# Reshaping a Minibinder for the Sigma Factor SigD

The starting design is a 63-residue minibinder that lays two helices against its target, the ECF RNA polymerase sigma factor SigD from the PVC group of bacteria.

Target sequence: MQDAVQIEALLRRFYANQGKLRGYVFSATRDYHATEDILQEVAIVVAKKASTYDTGRPALPWFMGIARNQIQRFYRSKGREAGHVSFELLEDFLPLFSSFDNEQISDRQVALKGCVEKLPAKQRRIMQLRYVEELDCSQISKTIGNSIQGIYALLKRMKTGLRKCVEFQLQQSEAQ

Starting design: MSERERERERERNREEEAELFKQLRKLKKRAREAEEEGNEEEASLAKRLIGLAIYKLIYLVPN

Predicted structure:
Amino acid sequence: MQDAVQIEALLRRFYANQGKLRGYVFSATRDYHATEDILQEVAIVVAKKASTYDTGRPALPWFMGIARNQIQRFYRSKGREAGHVSFELLEDFLPLFSSFDNEQISDRQVALKGCVEKLPAKQRRIMQLRYVEELDCSQISKTIGNSIQGIYALLKRMKTGLRKCVEFQLQQSEAQ
Amino acid sequence: MSERERERERERNREEEAELFKQLRKLKKRAREAEEEGNEEEASLAKRLIGLAIYKLIYLVPN
């Protein structure tokens, strides 16, 4: 009786967080069928381990820990020669996996890539220097000759333009 | 919104940006190492996470 009540409560929390968990699993596997299979396995493990859950801790990190283990099993089952995703990559970067509460993360990343390709040449160069080469604004200023404040302004314009472009792309996709 | 609240928000944004750049550096190192080792799955995932980190950086409110 007591265990059944706790199991039900945790499963309700699991399903309430299913969008984030699906986003995490799909980002790691890129396989729709494997993602749904893994989510089903996570629910089973949640039910089996409900009595070990510390109610003083947030449930989502606990669910994501279980999902991480299932993702590793998925990679091990794909074959030895393909390599496998390390435990550290899956654990150390969990916050990036759970950045969005839906399955649209891939669409947004594809839209961003397309929008970057449309940037004016100077904005695209600054984007490369800042995010690909990881130069700070002082180093970018020395590289291309603009003032440090000019670099800040160009980055702000670039980010504003990219956000508008991405939102427009997503809006067009939904209308079709 | 008070000036003090705006300043606290700017500080949180700078801290998040710094953390994202730390993660970006680590991800790029992991992608390079995985490629050198022939670990295509690790390299592919690290590269997708690089894209996600850059996406988050683009959406942060400017300082």

The binder's first helix rests Phe21 on target Arg130 and Tyr131, and pairs Arg25 and Lys28 with target Glu134. Its second helix runs from target Leu89 and Phe97 to Tyr131 and Arg163, ending in a short tail. All structures and binding outcomes here are predictions from computer models, not measurements. Each mutant is compared with the baseline, the best design so far, and every change is in the binder.

## 1. p.Phe21Asn + p.Ala46Leu

What happens if the first helix loses an aromatic ring and the second gains bulk?

Result: The pair is predicted to weaken binding. In the baseline, Phe21 lies against target Arg130 and Tyr131, and Ala46 against target Leu89. The mutant cannot be placed reliably, so lost packing and crowding both remain possible causes.

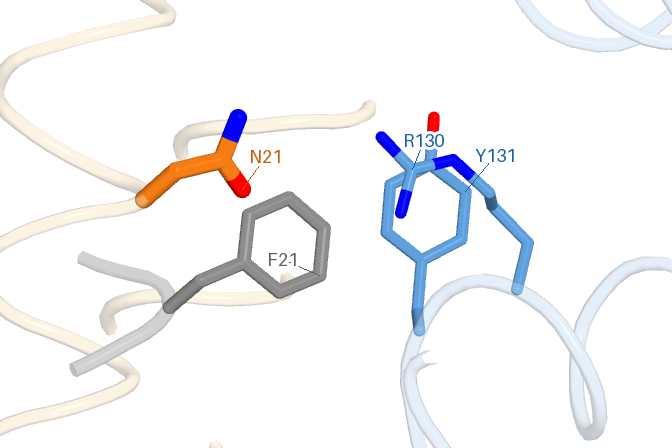
The p.Phe21Asn change beside target Arg130 and Tyr131, with the old side chain gray, the new one orange and target residues blue. Throughout, dashed lines are the polar contacts of just the one model drawn; the description keeps to bonds found in a majority of the models.

## 2. p.Leu45Ile + p.Arg48Glu

How does the second helix take a leucine isomer and a charge reversal?

Result: Predicted binding is essentially unchanged, and the baseline stays. Ile45 keeps leucine's contacts with target Ala28 and Leu89. Position 48 trades a hydrogen bond to the target's Ala28 backbone for a salt bridge with target Arg30, so gains and losses may cancel.

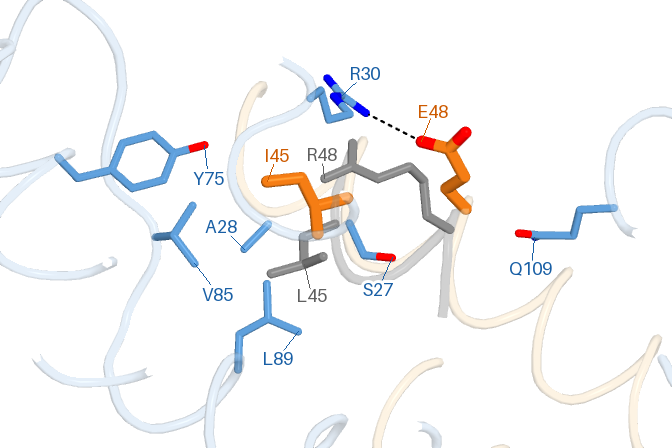
The p.Leu45Ile + p.Arg48Glu changes near target Ala28, Arg30 and Leu89.

## 3. p.Phe21Ser + p.Glu42Val + p.Leu57Ile

What about serine in the first helix and two beta-branched residues in the second?

Result: This mutant is predicted to impair binding. It removes the Phe21 ring and the Glu42 carboxylate that hydrogen-bonds to target Ser86, and reshapes Leu57, a neighbour of target Tyr131. No dependable complex emerges to show which matters most.

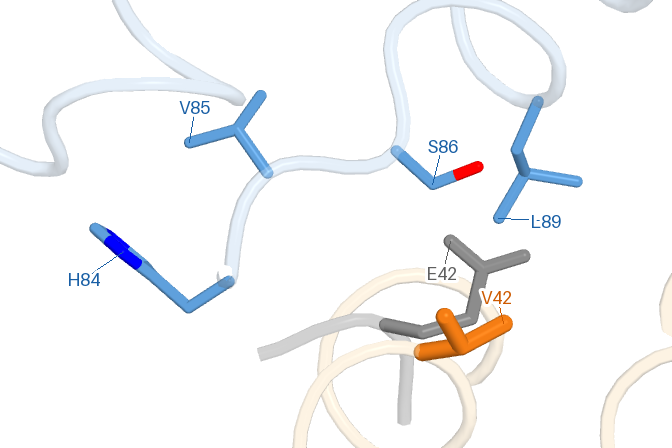
The p.Glu42Val change with target Ser86 and Leu89.

## 4. p.Phe21Asp + p.Glu41Trp

Suppose the first helix swaps a ring for an acid, and the second does the opposite?

Result: Predicted binding is reduced. Asp21 forms a salt bridge with target Arg130 but lacks phenylalanine's packing on target Tyr131. Trp41 gives up glutamate's salt bridge with target Lys78 and settles against target His84, Val85, Ser86 and Leu90. The new contacts apparently fail to repay the losses.

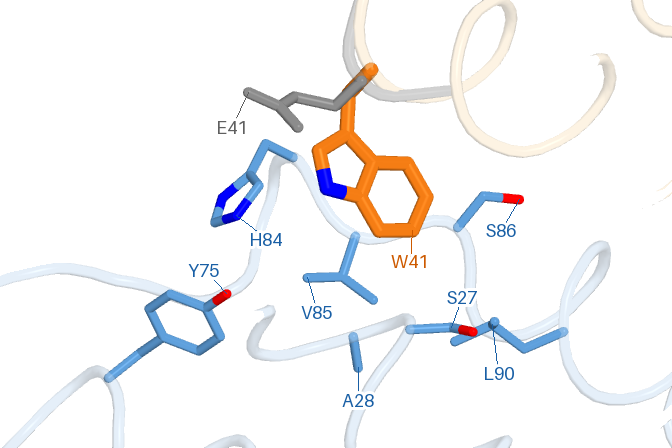
The p.Glu41Trp change among target Tyr75, His84, Val85 and Leu90.

## 5. p.Lys28Arg + p.Pro62His

What follows from a different base in the first helix and histidine in the tail?

Result: The pair is predicted to improve binding and becomes the baseline. Arg28 keeps lysine's links to target Glu134 and the Val132 backbone, and also hydrogen-bonds to the target's Tyr131 backbone, as suits its broader guanidinium group. His62, like proline, touches target Lys156. Either change could be responsible.

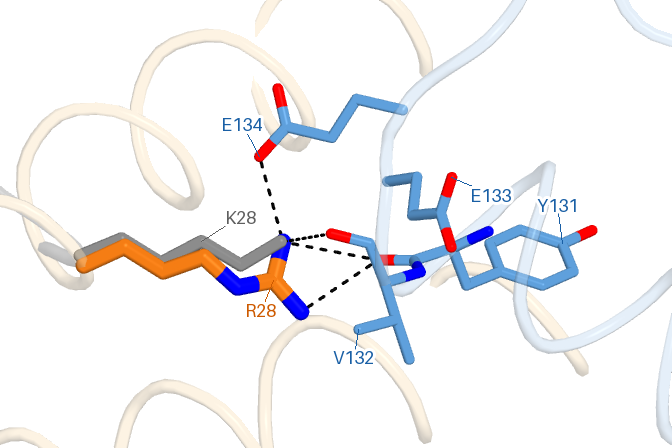
The p.Lys28Arg change beside target Tyr131, Val132 and Glu134.

## 6. p.Arg48Phe + p.Gly51Asp + p.Ile54Arg

How does the second helix fare with a new ring and rearranged charges?

Result: The combination is predicted to strengthen binding, and all three changes carry forward. In the outgoing baseline, Arg48 sits near the like charge of target Arg30; Phe48 instead nestles against target Phe26, Ser27 and Arg30, plausibly replacing repulsion with packing. Ile54 only grazes the target, whereas Arg54 hydrogen-bonds to the target's Tyr131 backbone and leans on Val132, while binder Arg28 loses its backbone bonds there. Position 51 remains marginal, brushing target Gln109.

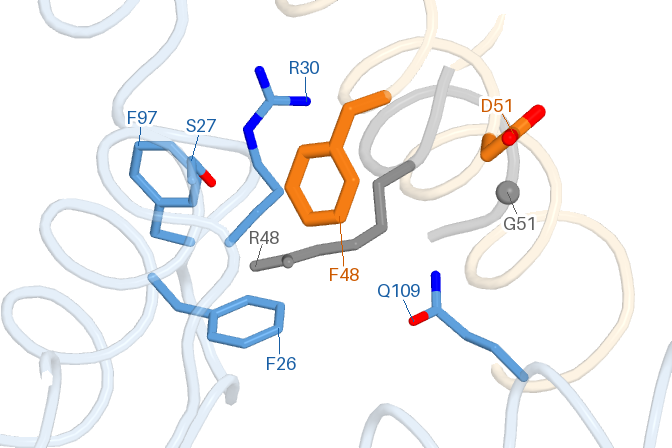
The p.Arg48Phe + p.Gly51Asp changes with target Phe26, Ser27, Arg30 and Gln109.

## 7. p.Arg54Pro + p.His62Asp

What do proline in the second helix and an acid in the tail bring?

Result: They are predicted to diminish binding sharply. Pro54 touches target Met127 but loses the hydrogen bond to target Tyr131, and may strain the helix. In the present baseline, His62 hydrogen-bonds to target Arg163, which Asp62 scarcely reaches despite its complementary charge.

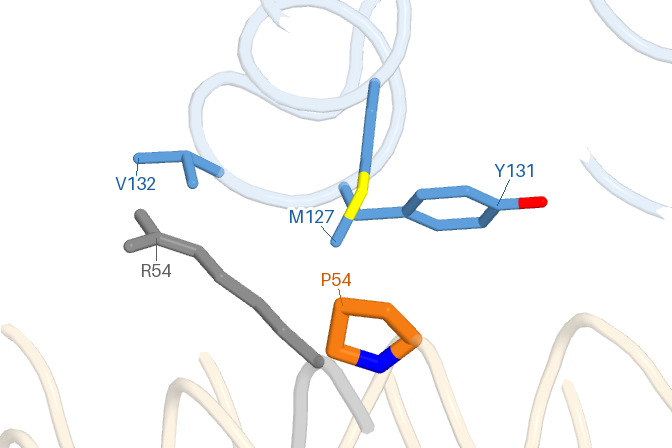
The p.Arg54Pro change near target Met127, Tyr131 and Val132.

## 8. p.Glu17His + p.Leu20Gly + p.Phe21Leu + p.Glu42Ala

What comes of three changes in the first helix and one in the second?

Result: Predicted binding is greatly reduced. The changes remove the side chains behind Glu17's salt bridge to target Arg130, Phe21's packing on target Tyr131 and Glu42's hydrogen bond to target Ser86. Leu20 hardly meets the target, but glycine may loosen its helix. With no trustworthy pose, the cause stays open.

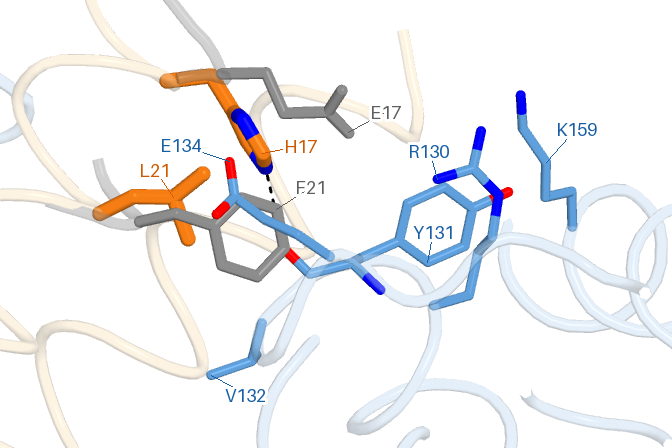
The p.Glu17His + p.Phe21Leu changes with target Arg130, Tyr131 and Glu134.

## 9. p.Ile58Leu + p.Tyr59Glu

How does the end of the second helix respond to leucine and glutamate?

Result: The pair is predicted to weaken binding severely. Baseline Ile58 fits among target Leu112, Met127 and Tyr131, while Tyr59 covers target Arg163 and Val166 and hydrogen-bonds to Glu167. The mutant finds no convincing placement; losing the ring and bringing an acid near target Glu167 may contribute.

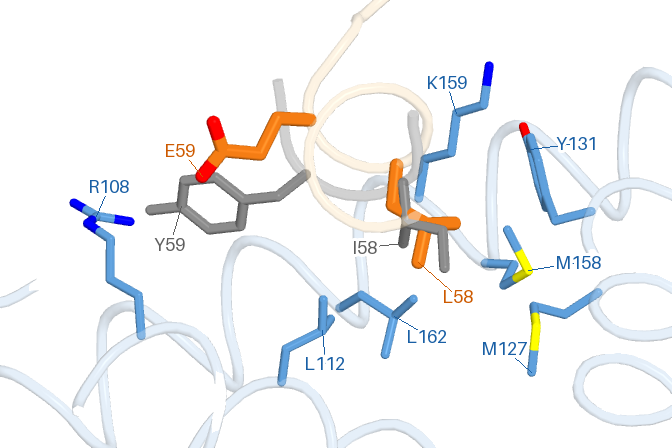
The p.Ile58Leu + p.Tyr59Glu changes among target Arg108, Leu112, Met127 and Tyr131.

## 10. p.Glu42Val + p.Leu60Ala + p.Val61Ile

What is the effect of nonpolar substitutions in the second helix and tail?

Result: Predicted binding is about unchanged, so the baseline holds. Val42 loses the hydrogen bond to target Ser86, perhaps offset by new packing of binder Leu49 on target Leu89 and Leu90. Position 60 has no stable contact either way, and Ile61 preserves valine's backbone hydrogen bond to target Lys159.

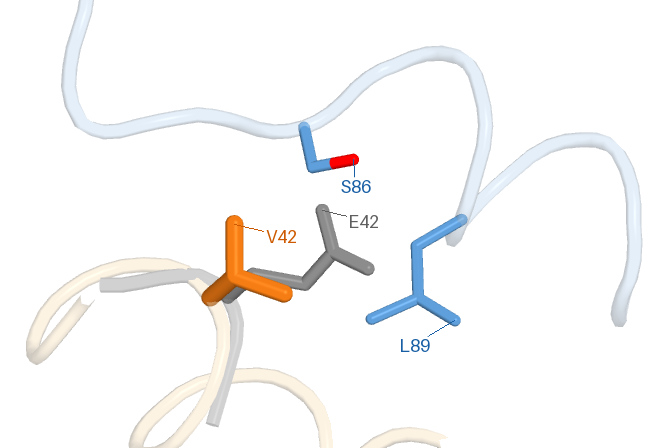
The p.Glu42Val change next to target Ser86 and Leu89.

## 11. p.Arg54Lys + p.His62Pro

What if the second helix swaps one base for another and the tail regains proline?

Result: This mutant is predicted to impair binding greatly. Lys54 touches target Tyr131 without arginine's hydrogen bond to its backbone, suggesting that positive charge alone is insufficient. Pro62 meets target Lys156 instead of Arg163, and binder Tyr59 loses its hydrogen bonds to target Arg108 and Glu167.

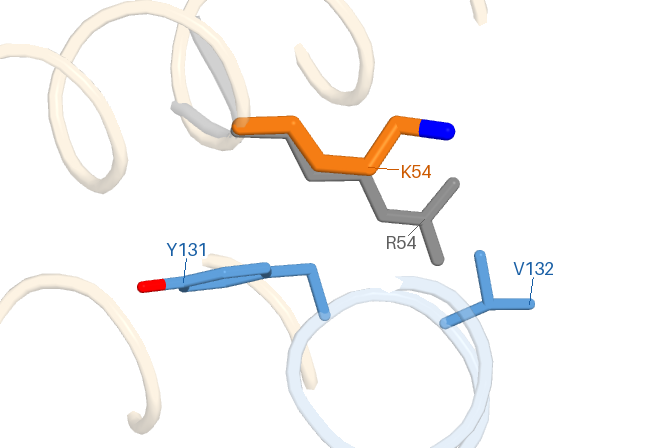
The p.Arg54Lys change beside target Tyr131 and Val132.

## 12. p.Leu27Ile + p.Arg28Phe + p.Leu45Gln + p.Leu57Met

Where does replacing three leucines and an arginine across both helices lead?

Result: Predicted binding is sharply reduced. Phe28 cannot reproduce the salt bridge to target Glu134, and Gln45 puts a polar group where leucine meets target Leu89 and Leu90. The milder changes at 27 and 57 affect neighbours of target Phe93 and Tyr131. The mutant's position is too uncertain to assign blame.

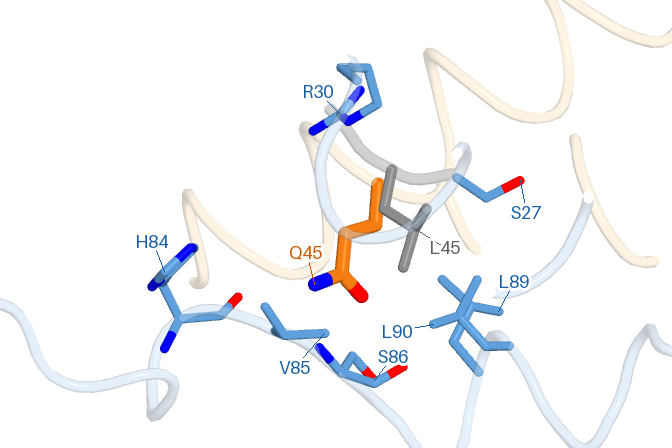
The p.Leu45Gln change, laid onto the baseline's pose, with target Ser27, Ser86, Leu89 and Leu90.

## 13. p.Arg30Phe + p.Ala46Val + p.Leu49Phe

What does more hydrophobic surface on both helices do?

Result: It is predicted to diminish binding. Binder Phe30 packs against target Leu89 and Phe93 but forfeits arginine's salt bridge to target Asp92. Val46 meets target Leu89 more fully, while position 49 leaves target Leu96 and Phe97 for Leu89 and Phe93. Converging on one patch may cost more than it adds.

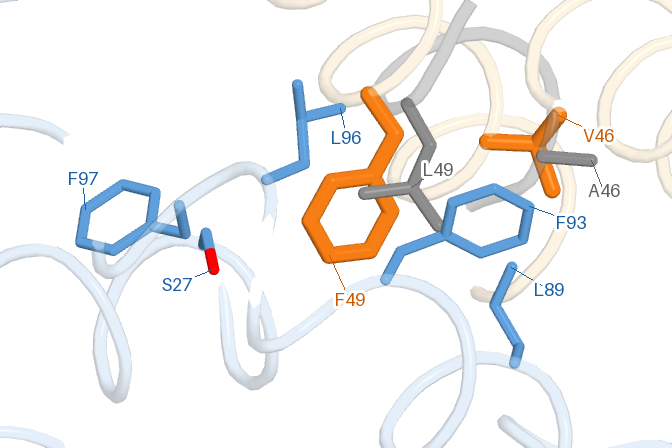
The p.Ala46Val + p.Leu49Phe changes with target Leu89, Phe93, Leu96 and Phe97.

## 14. p.Leu45Asp + p.Leu49Phe

And if two leucines in the second helix become an acid and an aromatic?

Result: The pair is predicted to weaken binding greatly, and no reliable pose emerges. Phe49 also appears in the less damaging mutant 13, so suspicion falls on Asp45: burying a charge where leucine meets target Leu89 and Leu90 should be costly.

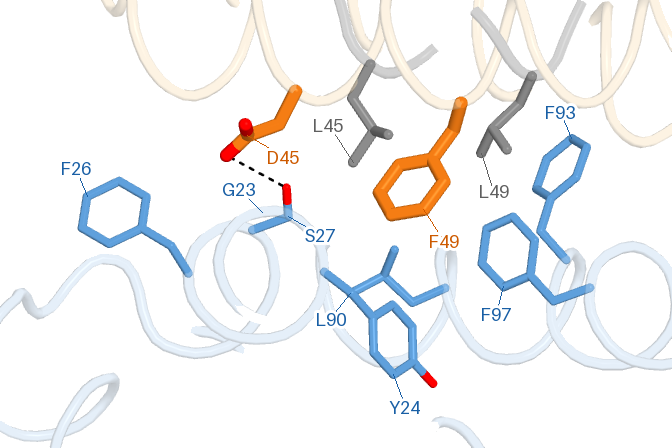
The p.Leu45Asp + p.Leu49Phe changes near target Ser27, Leu90, Phe93 and Phe97.

## 15. p.Leu24Lys + p.His62Pro

How does lysine in the first helix combine with proline in the tail?

Result: Predicted binding is reduced. Leu24 simply rests on target Glu134; Lys24 adds a salt bridge to it and a hydrogen bond to the target's Tyr131 backbone. Pro62, however, loses histidine's hydrogen bond and packing with target Arg163, which may outweigh those gains.

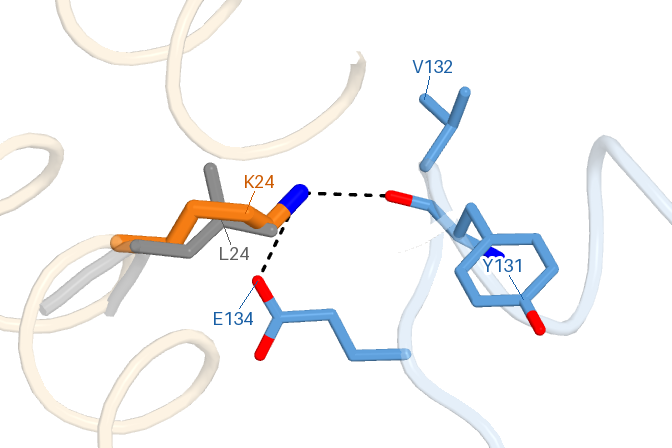
The p.Leu24Lys change with target Tyr131, Val132 and Glu134.

## 16. p.Gln23Leu + p.Arg25Lys + p.Arg28Lys + p.Val61Ile

What about leucine and two lysines in the first helix, with isoleucine in the tail?

Result: The set is predicted to boost binding and becomes the baseline. Leu23 meets target Phe93 and Leu96 as glutamine does, but is probably a better match for their nonpolar surfaces. The restored Lys28 keeps the salt bridge to target Glu134 and regains a hydrogen bond to the target's Val132 backbone. Position 25 still only skims target Glu134, and Ile61 retains the backbone bond to target Lys159. No change is tested alone.

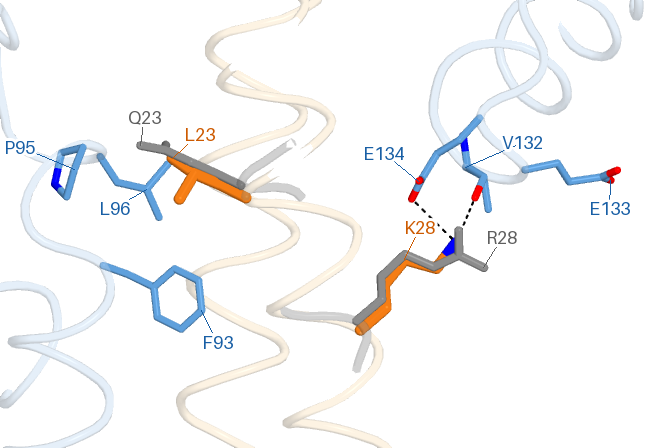
The p.Gln23Leu + p.Arg28Lys changes with target Phe93, Leu96, Val132 and Glu134.

## The final design

Mutant 16 is the best overall, with predicted binding greatly improved over the start. It carries p.Gln23Leu + p.Arg25Lys + p.Arg48Phe + p.Gly51Asp + p.Ile54Arg + p.Val61Ile + p.Pro62His.

Final sequence: MSERERERERERNREEEAELFKLLKKLKKRAREAEEEGNEEEASLAKFLIDLARYKLIYLIHN

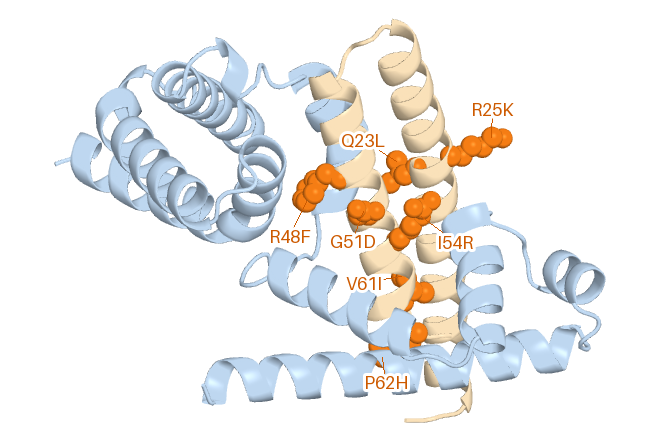
The final complex, with the target pale blue, the binder pale orange and side chains that differ from the start as orange spheres.

## What does SigD want from a binder?

The predictions favor nonpolar cover for the target's surface from Leu89 to Phe100, supplied by binder leucines 23, 27, 45, 49 and 52. They also favor aromatic rings at binder positions 21, 48 and 59, against target Tyr131, Phe26 and Arg163 respectively, with binder Ile58 tucked beside target Leu112 and Met127.

Around that packing, the preferred designs make specific polar contacts: binder Arg54 with the target's Tyr131 backbone, binder Lys28 with target Glu134, binder Arg30 with target Asp92, and binder His62 with target Arg163. Binder positions 42 and 60 appear more forgiving.

Because every mutant combines changes, lessons about single positions are inferences. Within that limit, the predictions argue against removing the rings at 21 and 59, putting polar or charged groups at 45, adding aromatic bulk at 49, or replacing Arg54 or His62. A new salt bridge need not improve predicted binding when it comes with lost packing or hydrogen bonds elsewhere.